# Designing a minibinder against a transposase IS200-like domain

How can a small helical protein grip a surface that mixes aromatic rings, polar groups and positive charges? Covering nonpolar groups is usually favorable, but any polar group that gives up its water needs a new partner. This is the problem posed by our target, a transposase IS200-like domain-containing protein from Pseudomonadota, at a site that spans helices, strands and loops.

Target sequence: MSRYHRAWQPGGTWFFTLNLADRRRSLLTDHVAVLRRVVRQVQQRHPFTVHGWVVLPEHLHCVLELPATDSDFALRWRLIKGHFSRSIPPGEFISLSRRRHGERGIWQRRYWEHRIRNERDYRMHMDYLHFNPVKHGWVTRVRDWPYSTFHRLVAMGVYAEDWGGAMAI

Starting binder, 79 residues: MREEIIRRLKEILASDDAGRGVEKAVFEVFYASFIYPSLRQYSDELEELAFGEERLSEEDSEEYKRLLREAIAELEAAQ

Modelled complex:
Amino acid sequence: MSRYHRAWQPGGTWFFTLNLADRRRSLLTDHVAVLRRVVRQVQQRHPFTVHGWVVLPEHLHCVLELPATDSDFALRWRLIKGHFSRSIPPGEFISLSRRRHGERGIWQRRYWEHRIRNERDYRMHMDYLHFNPVKHGWVTRVRDWPYSTFHRLVAMGVYAEDWGGAMAI
Amino acid sequence: MREEIIRRLKEILASDDAGRGVEKAVFEVFYASFIYPSLRQYSDELEELAFGEERLSEEDSEEYKRLLREAIAELEAAQ
């Protein structure tokens, strides 16, 4: 009987990192409700499964599973970045007087993508993203960061509530 | 185990693809830092190299290898 390891192959399960252009700002957490709405809107039109997601003030990490029939993550990110940029107050564009597509100037142009290859790879990336707020010093315990899928995964029995970055096995 | 971690890091160091190597190093060193806390500093520096620039410069490529060699040496010195 096949399990979720099949998800490593068809449309892929991918780790992403996206940064704001001005990483001294905290736009992602300041407007996290906007980010959540935009992600849901894009997800409805271009489906994907969220395995893990952590939002830091100036960058985010996530692990997403894409359908085999529509695995265009570049389109999804373009839409998410564009919708987010258009939805936040104009004052947040202080250094963005020149714009063509709405998403420019808020986000770094490049993002990082990595296709998850196996179970160990999946666990390493999931642990990394959930520990990230502790790694960057925003909180001392993983459970204390509110903008994280950690809490849902605790409720599902995937992580212990007191998990501090040790391997989950 | 410490020996397995060292083996994986040495394999990354031997790789010809620095871009792929630095990204692998971020995750391997990060994971090891839960067992060996002295590696935390290397994990942080590697993260900045991997996710801070669009392409690694020649200087960045040498710096990542230096960090990885130091992390390996730290593990080899540990008992």

All structures and binding effects here are computed, and only experiments could confirm them. Each trial mutates the binder's parent sequence, meaning the best design so far, and is judged against it.

## Trial 1: F34L, G52L and E53D

What happens when F34L in helix 2 accompanies the loop mutations G52L and E53D?

Result: The variant is predicted to bind more tightly and becomes the parent sequence. Where Gly52 only grazes target Trp112, Leu52 rests against target Arg23 and His59 and makes a backbone hydrogen bond to Gln108. Binder position 34 keeps its contact with target Phe131, while position 53 remains marginal. The new loop packing may explain the gain, but no mutation is isolated.

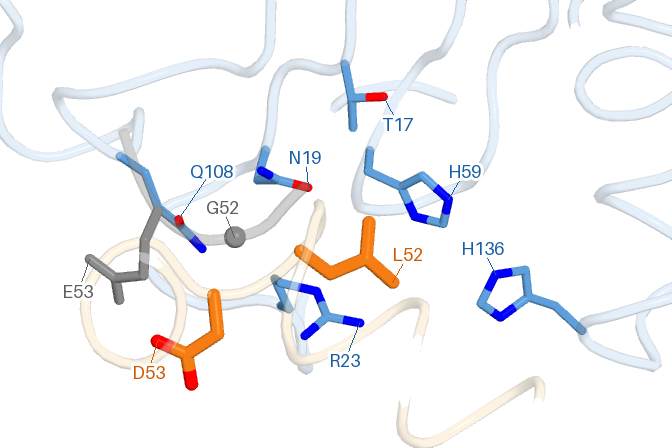
G52L and E53D near target Arg23, His59 and Gln108, with the old binder overlaid on the new pose, old side chains in gray, new ones in orange and target residues in blue. Dashes in these pictures mark polar contacts in a single prediction; the description keeps to bonds found in a majority of the models.

## Trial 2: F27L

How does F27L, which swaps a ring for a branched side chain in helix 2, affect the complex?

Result: It is predicted to stabilize the complex greatly and is carried forward. Leu27 retains the ring's contacts with target Met124, His125 and Tyr128 and adds Trp112. The binder shifts, bringing its Val26 against target Trp112 and its Glu23 into a salt bridge with target Arg110. The smaller hydrophobic group may let the helix settle more comfortably.

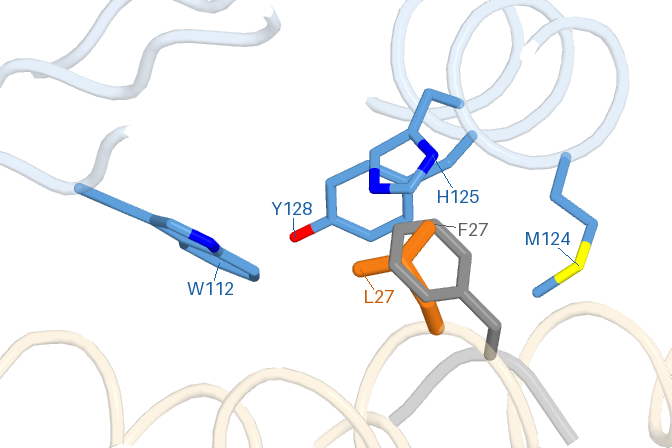
F27L among target Trp112, Met124, His125 and Tyr128.

## Trial 3: E28L, Y31W and F51G

What follows from combining E28L and Y31W in helix 2 with F51G in helix 3?

Result: The variant is predicted to bind far worse, and no reliable bound arrangement emerges. In the parent sequence, Glu28 pairs with target Arg120, Tyr31 lies against target Met124 and Asp127, and Phe51 nestles among target Thr17, Asn19, Arg23, His59, His61 and Trp112. Losing a charge, enlarging one ring and deleting another could each contribute.

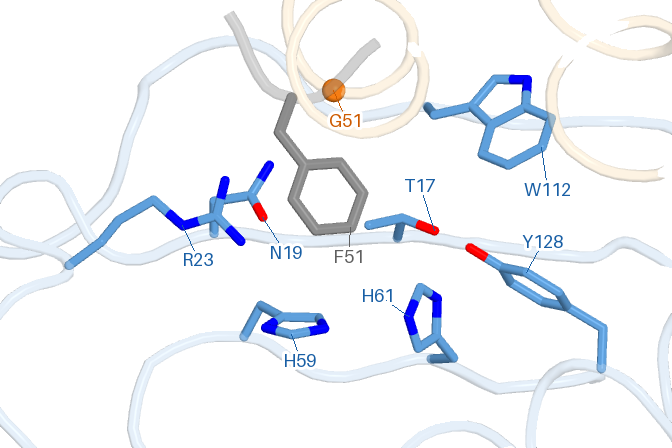
F51G beside target Thr17, Asn19, Arg23, His59 and His61.

## Trial 4: E23H

Does E23H, replacing an acid with histidine in helix 2, make a difference?

Result: It is predicted to be tolerated, with no clear gain, so the parent sequence stays. His23 still touches target Trp112 but lacks glutamate's salt bridge to target Arg110, which suggests that this charge pair is dispensable.

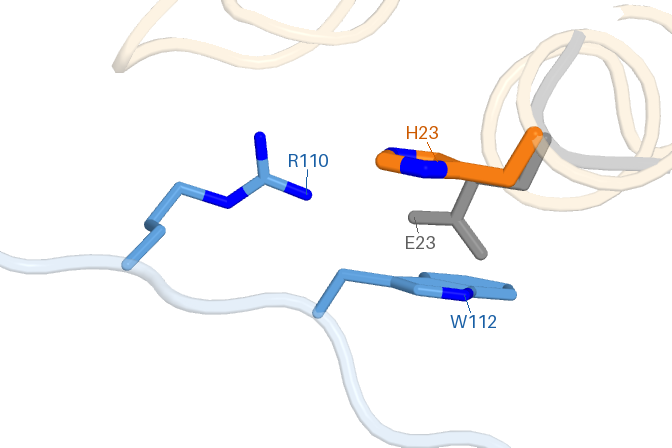
E23H with target Arg110 and Trp112.

## Trial 5: R40I, E47K and F51R

How does the binder fare with R40I, E47K and F51R, all in helix 3?

Result: It comes out far behind in the prediction, without a dependable pose. The parent's Glu47 forms a salt bridge with target Lys135 and hydrogen bonds to Tyr128 and His136, so a reversed charge probably fits poorly. F51R may also crowd positive charge near target Arg23. Neither effect can be separated from R40I, which alters a neighbor of target Phe131.

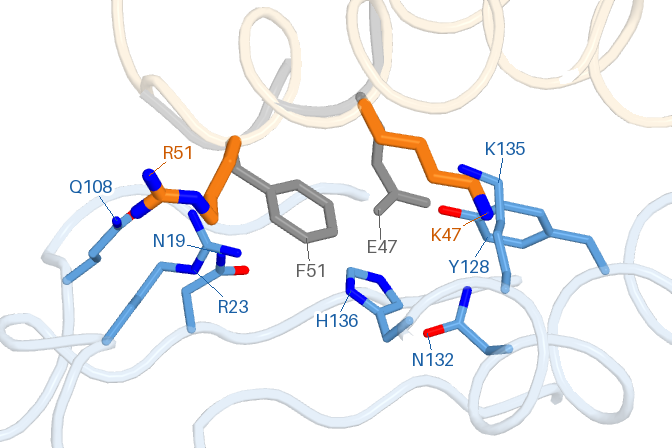
F51R and E47K overlaid on the earlier design's pose, near target Arg23, Tyr128, Lys135 and His136.

## Trial 6: S33A

What does removing a hydroxyl group from helix 2 through S33A do?

Result: Predicted binding is about the same, and the mutation is not kept. Neither serine nor alanine touches the target consistently here.

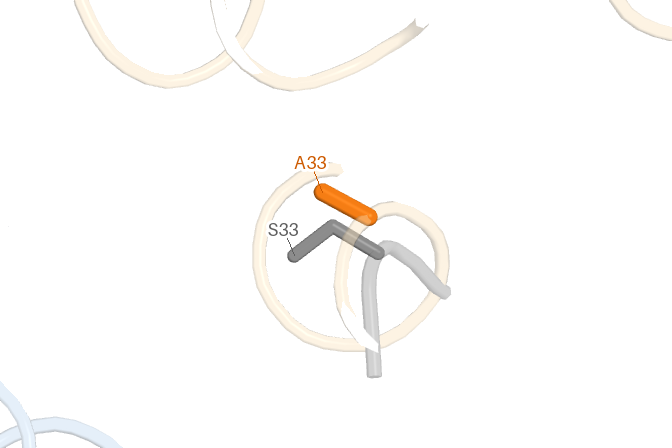
S33A, with no target residue near enough to draw.

## Trial 7: R40M

What if R40M places an uncharged, flexible side chain in helix 3?

Result: The mutation is predicted to be advantageous and joins the parent sequence. Arg40 leans on target Phe131, whereas Met40 contacts both that ring and target Lys135. Methionine plausibly suits the lysine's hydrocarbon stem because it brings no competing positive charge.

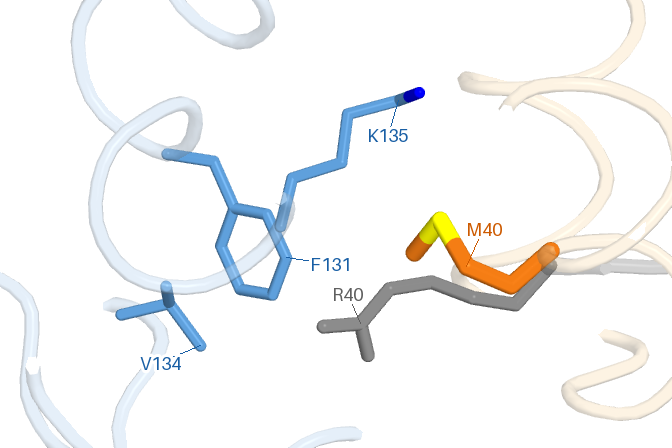
R40M beside target Phe131, Val134 and Lys135.

## Trial 8: V26R and F51T

How do V26R and F51T, which make helices 2 and 3 more polar, affect binding?

Result: The variant is predicted to bind much more weakly, and its placement is uncertain. The parent's Val26 sits against target Trp112 and Tyr128, where arginine may be too long and polar. Threonine probably cannot fill the space left by binder Phe51. Either could account for the loss.

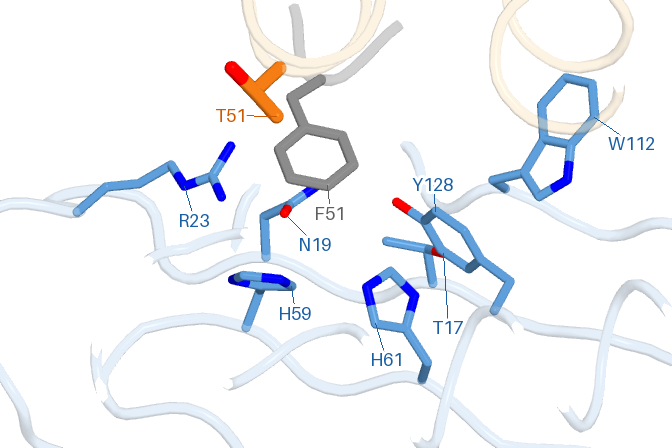
F51T near target Thr17, Asn19, Arg23 and His59.

## Trial 9: E28R, S43N and E47D

What comes of the polar exchanges E28R, S43N and E47D in helices 2 and 3?

Result: Together they are predicted to destabilize the complex severely, leaving no trustworthy pose. E28R turns the salt-bridge partner of target Arg120 into a like charge. The parent's Ser43 and Glu47 both engage target Lys135, and changing their reach may disrupt those bonds. The individual costs remain unknown.

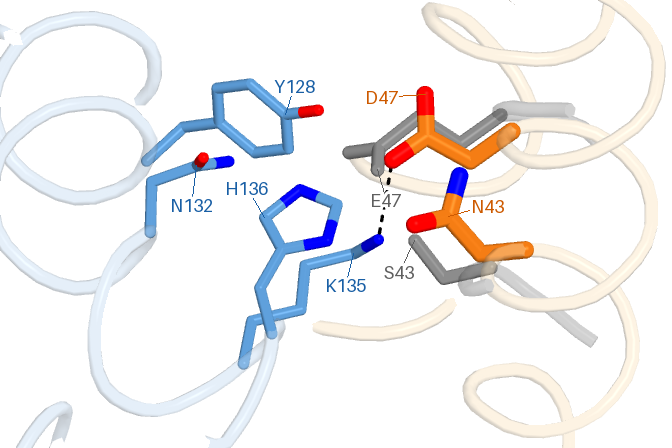
E47D and S43N with target Tyr128, Asn132, Lys135 and His136.

## Trial 10: F30H

What happens when F30H exchanges one aromatic ring for another in helix 2?

Result: The change is predicted to be highly damaging, and the binder has no well-defined position. Phe30 lies among target Asp127, Tyr128, Phe131 and Lys135. Histidine is smaller and more polar, so aromatic character alone appears insufficient here.

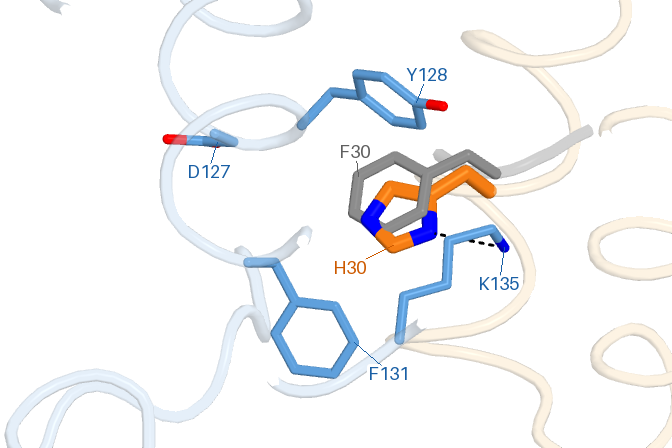
F30H among target Asp127, Tyr128, Phe131 and Lys135.

## Trial 11: F30K

How does the same position respond to lysine, in F30K?

Result: This variant is also predicted to bind far worse, with no reliable pose. Lysine could in principle pair with target Asp127, but it offers no flat face to target Tyr128 and Phe131 and may repel Lys135. Both substitutions point to a need for hydrophobic bulk.

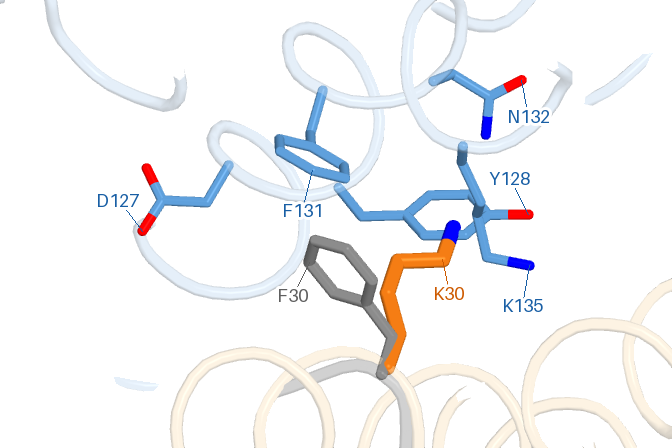
F30K overlaid on the earlier design's pose, near target Asp127, Tyr128, Phe131 and Lys135.

## Trial 12: F51L

What does F51L, a hydrophobic exchange in helix 3, do on its own?

Result: The binder is predicted to bind much more weakly. Phe51 presses against target Thr17, Asn19, Arg23, His59 and Trp112, with a backbone hydrogen bond to Gln108. Leu51 merely brushes this pocket and loses the bond. The exchange that suits position 27 apparently leaves this space underfilled.

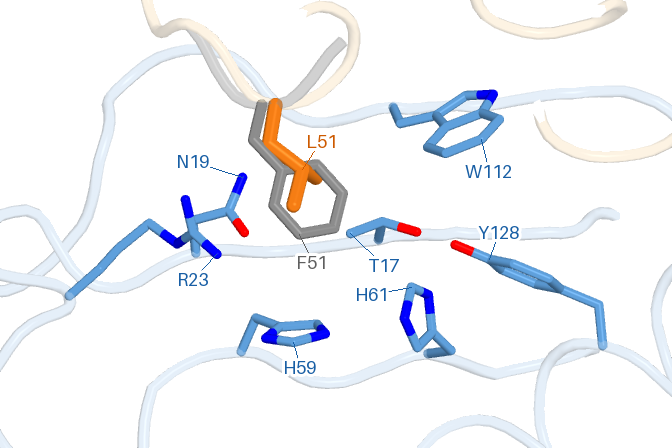
F51L with target Thr17, Asn19, Arg23, His59 and Trp112.

## Trial 13: Y31I

What is the effect of Y31I, which puts a branched side chain in helix 2?

Result: It comes out far behind in the prediction. Ile31 keeps tyrosine's contact with target Met124 but trades Asp127 for Ile169. Farther away, binder Arg20 loses its bonds to target Glu113 and approaches the like-charged target Arg117. Tyrosine's longer, flatter shape may help seat the helix.

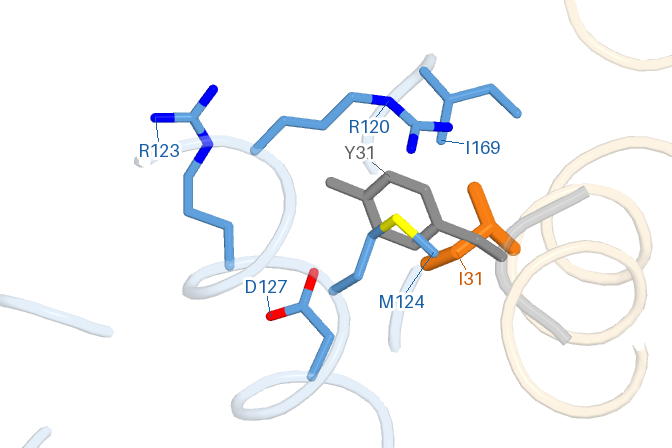
Y31I near target Arg120, Met124, Asp127 and Ile169.

## Trial 14: F51L and D53H

What if F51L is paired with the loop mutation D53H?

Result: The pair is predicted to destabilize the complex greatly. The binder shifts, and Leu51 retains only target Asn19 from the ring's pocket. Asp53 touches target Gln108 and hydrogen bonds to the backbone of Arg109 and Arg110, whereas binder His53 finds no lasting partner. Since F51L is costly alone, the contribution of D53H is unclear.

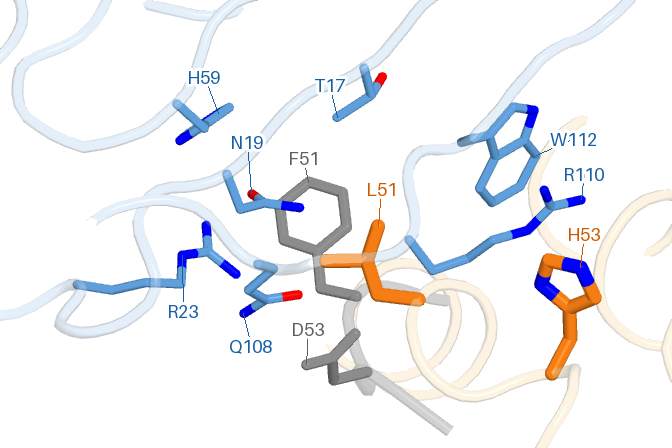
F51L and D53H near target Asn19, Arg23, Gln108 and Arg110.

## Trial 15: D44T

Does removing a negative charge from helix 3 through D44T matter?

Result: It is predicted to be tolerated, leaving binding about level, and is not adopted. Thr44 replaces aspartate's salt bridge to target Lys135 with a hydrogen bond, which seems an adequate substitute.

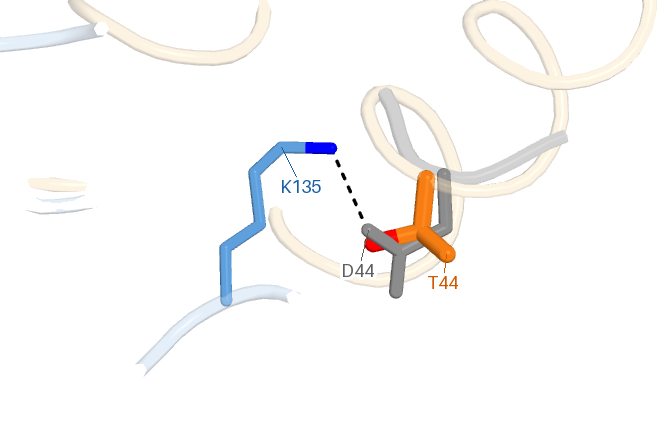
D44T beside target Lys135.

## Trial 16: L34Q and F51I

How do L34Q in helix 2 and F51I in helix 3 fare together?

Result: The variant is predicted to bind far worse. Leu34 has no persistent contact in the current parent sequence, while Gln34 hydrogen bonds to the backbone of target Ala166. Ile51 still meets target Asn19 and Arg23 but loses Thr17, His59 and Trp112. Poor pocket filling is again a plausible cause, though it is not isolated here.

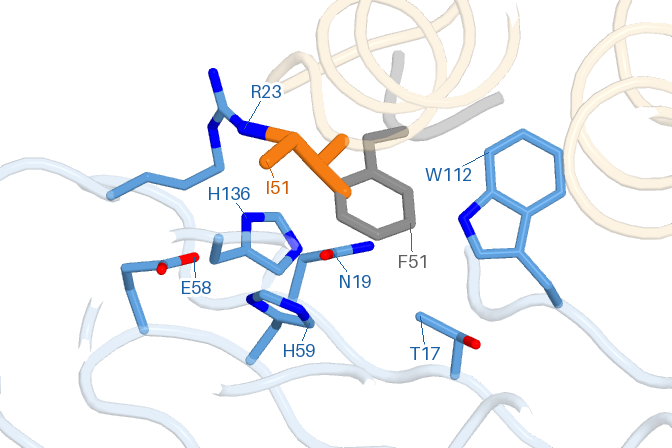
F51I among target Thr17, Asn19, Arg23, His59 and Trp112.

## Trial 17: R20T and E23H

What happens when R20T accompanies E23H in helix 2?

Result: The variant is predicted to bind better and becomes the parent sequence. Thr20 gives up arginine's salt bridge and hydrogen bond to target Glu113 and settles against Trp112. Binder His23 also touches that ring, without glutamate's hydrogen bond, while binder Val26, Leu27 and Phe51 lose contact with it. E23H alone is neutral in an earlier parent, so the gain may come from R20T or the pairing. The contacts do not fully explain it.

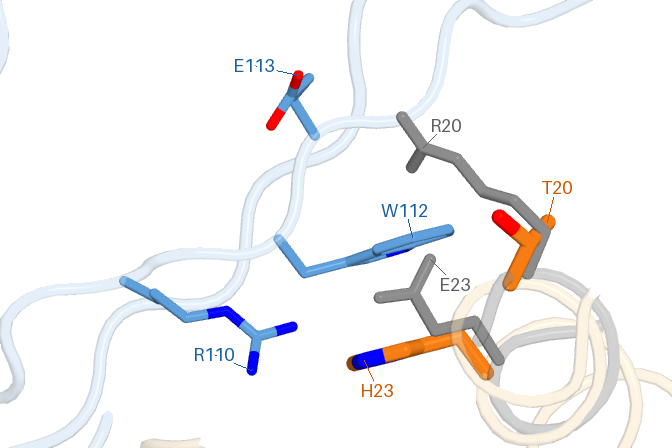
E23H and R20T with target Arg110, Trp112 and Glu113.

## Trial 18: R8Y, G19F and F51L

What is the combined effect of R8Y, G19F and F51L, in helices 1, 2 and 3 respectively?

Result: The combination is predicted to be very damaging and is set aside. Tyr8 loses arginine's contact with target Arg120 and only skims Arg117. Phe19, unlike glycine, reaches target Arg110 and Trp112. Leu51 keeps just target Arg23 and His59 from its pocket, and the added packing elsewhere apparently cannot compensate.

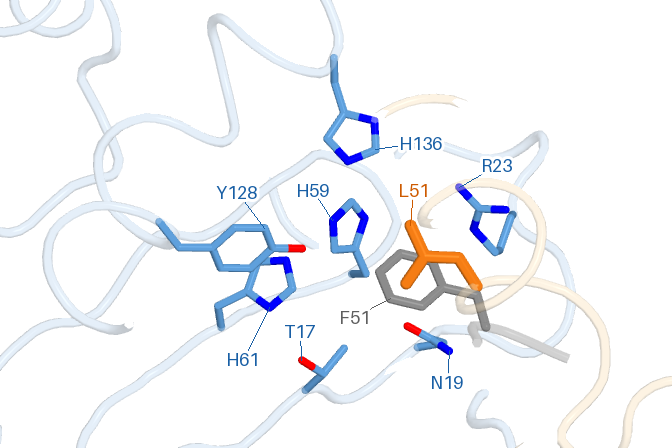
F51L near target Thr17, Asn19, Arg23, His59 and His61.

## What this target wants from a binder

The best design comes from trial 17 and is predicted to bind far more tightly than the starting binder. It carries R20T, E23H, F27L, F34L, R40M, G52L and E53D.

Final sequence: MREEIIRRLKEILASDDAGTGVHKAVLEVFYASLIYPSLMQYSDELEELAFLDERLSEEDSEEYKRLLREAIAELEAAQ

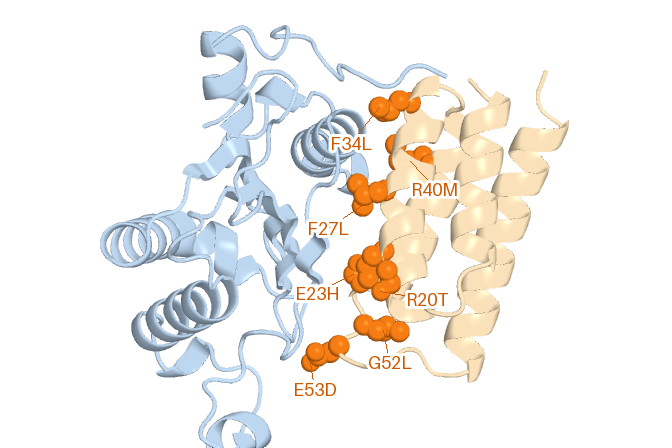
The final complex, with the target in pale blue, the binder in pale orange and side chains that differ from the start as orange spheres.

The predictions favor aromatic anchors on the binder: Phe51 in the pocket around target Asn19 and His59, Phe30 against target Tyr128 and Phe131, and Tyr31 over target Met124 and Asp127. Nearby, they prefer leucine to phenylalanine at binder position 27 and methionine to arginine at 40. They also favor Thr20 and His23 together beside target Trp112.

Around these contacts, the best model offers polar partners to a positively charged surface. Binder Ser43, Asp44 and Glu47 engage target Lys135, although threonine also serves at 44. Binder Glu28 and Glu48 pair with target Arg120 and Arg23 respectively, and binder Asp53 holds the target's loop backbone.

The predictions argue against smaller aliphatic residues at positions 31 and 51, and against polar or charged residues at 30. They also discourage reversing the charge at 28 or 47, though that evidence comes only from combined mutations.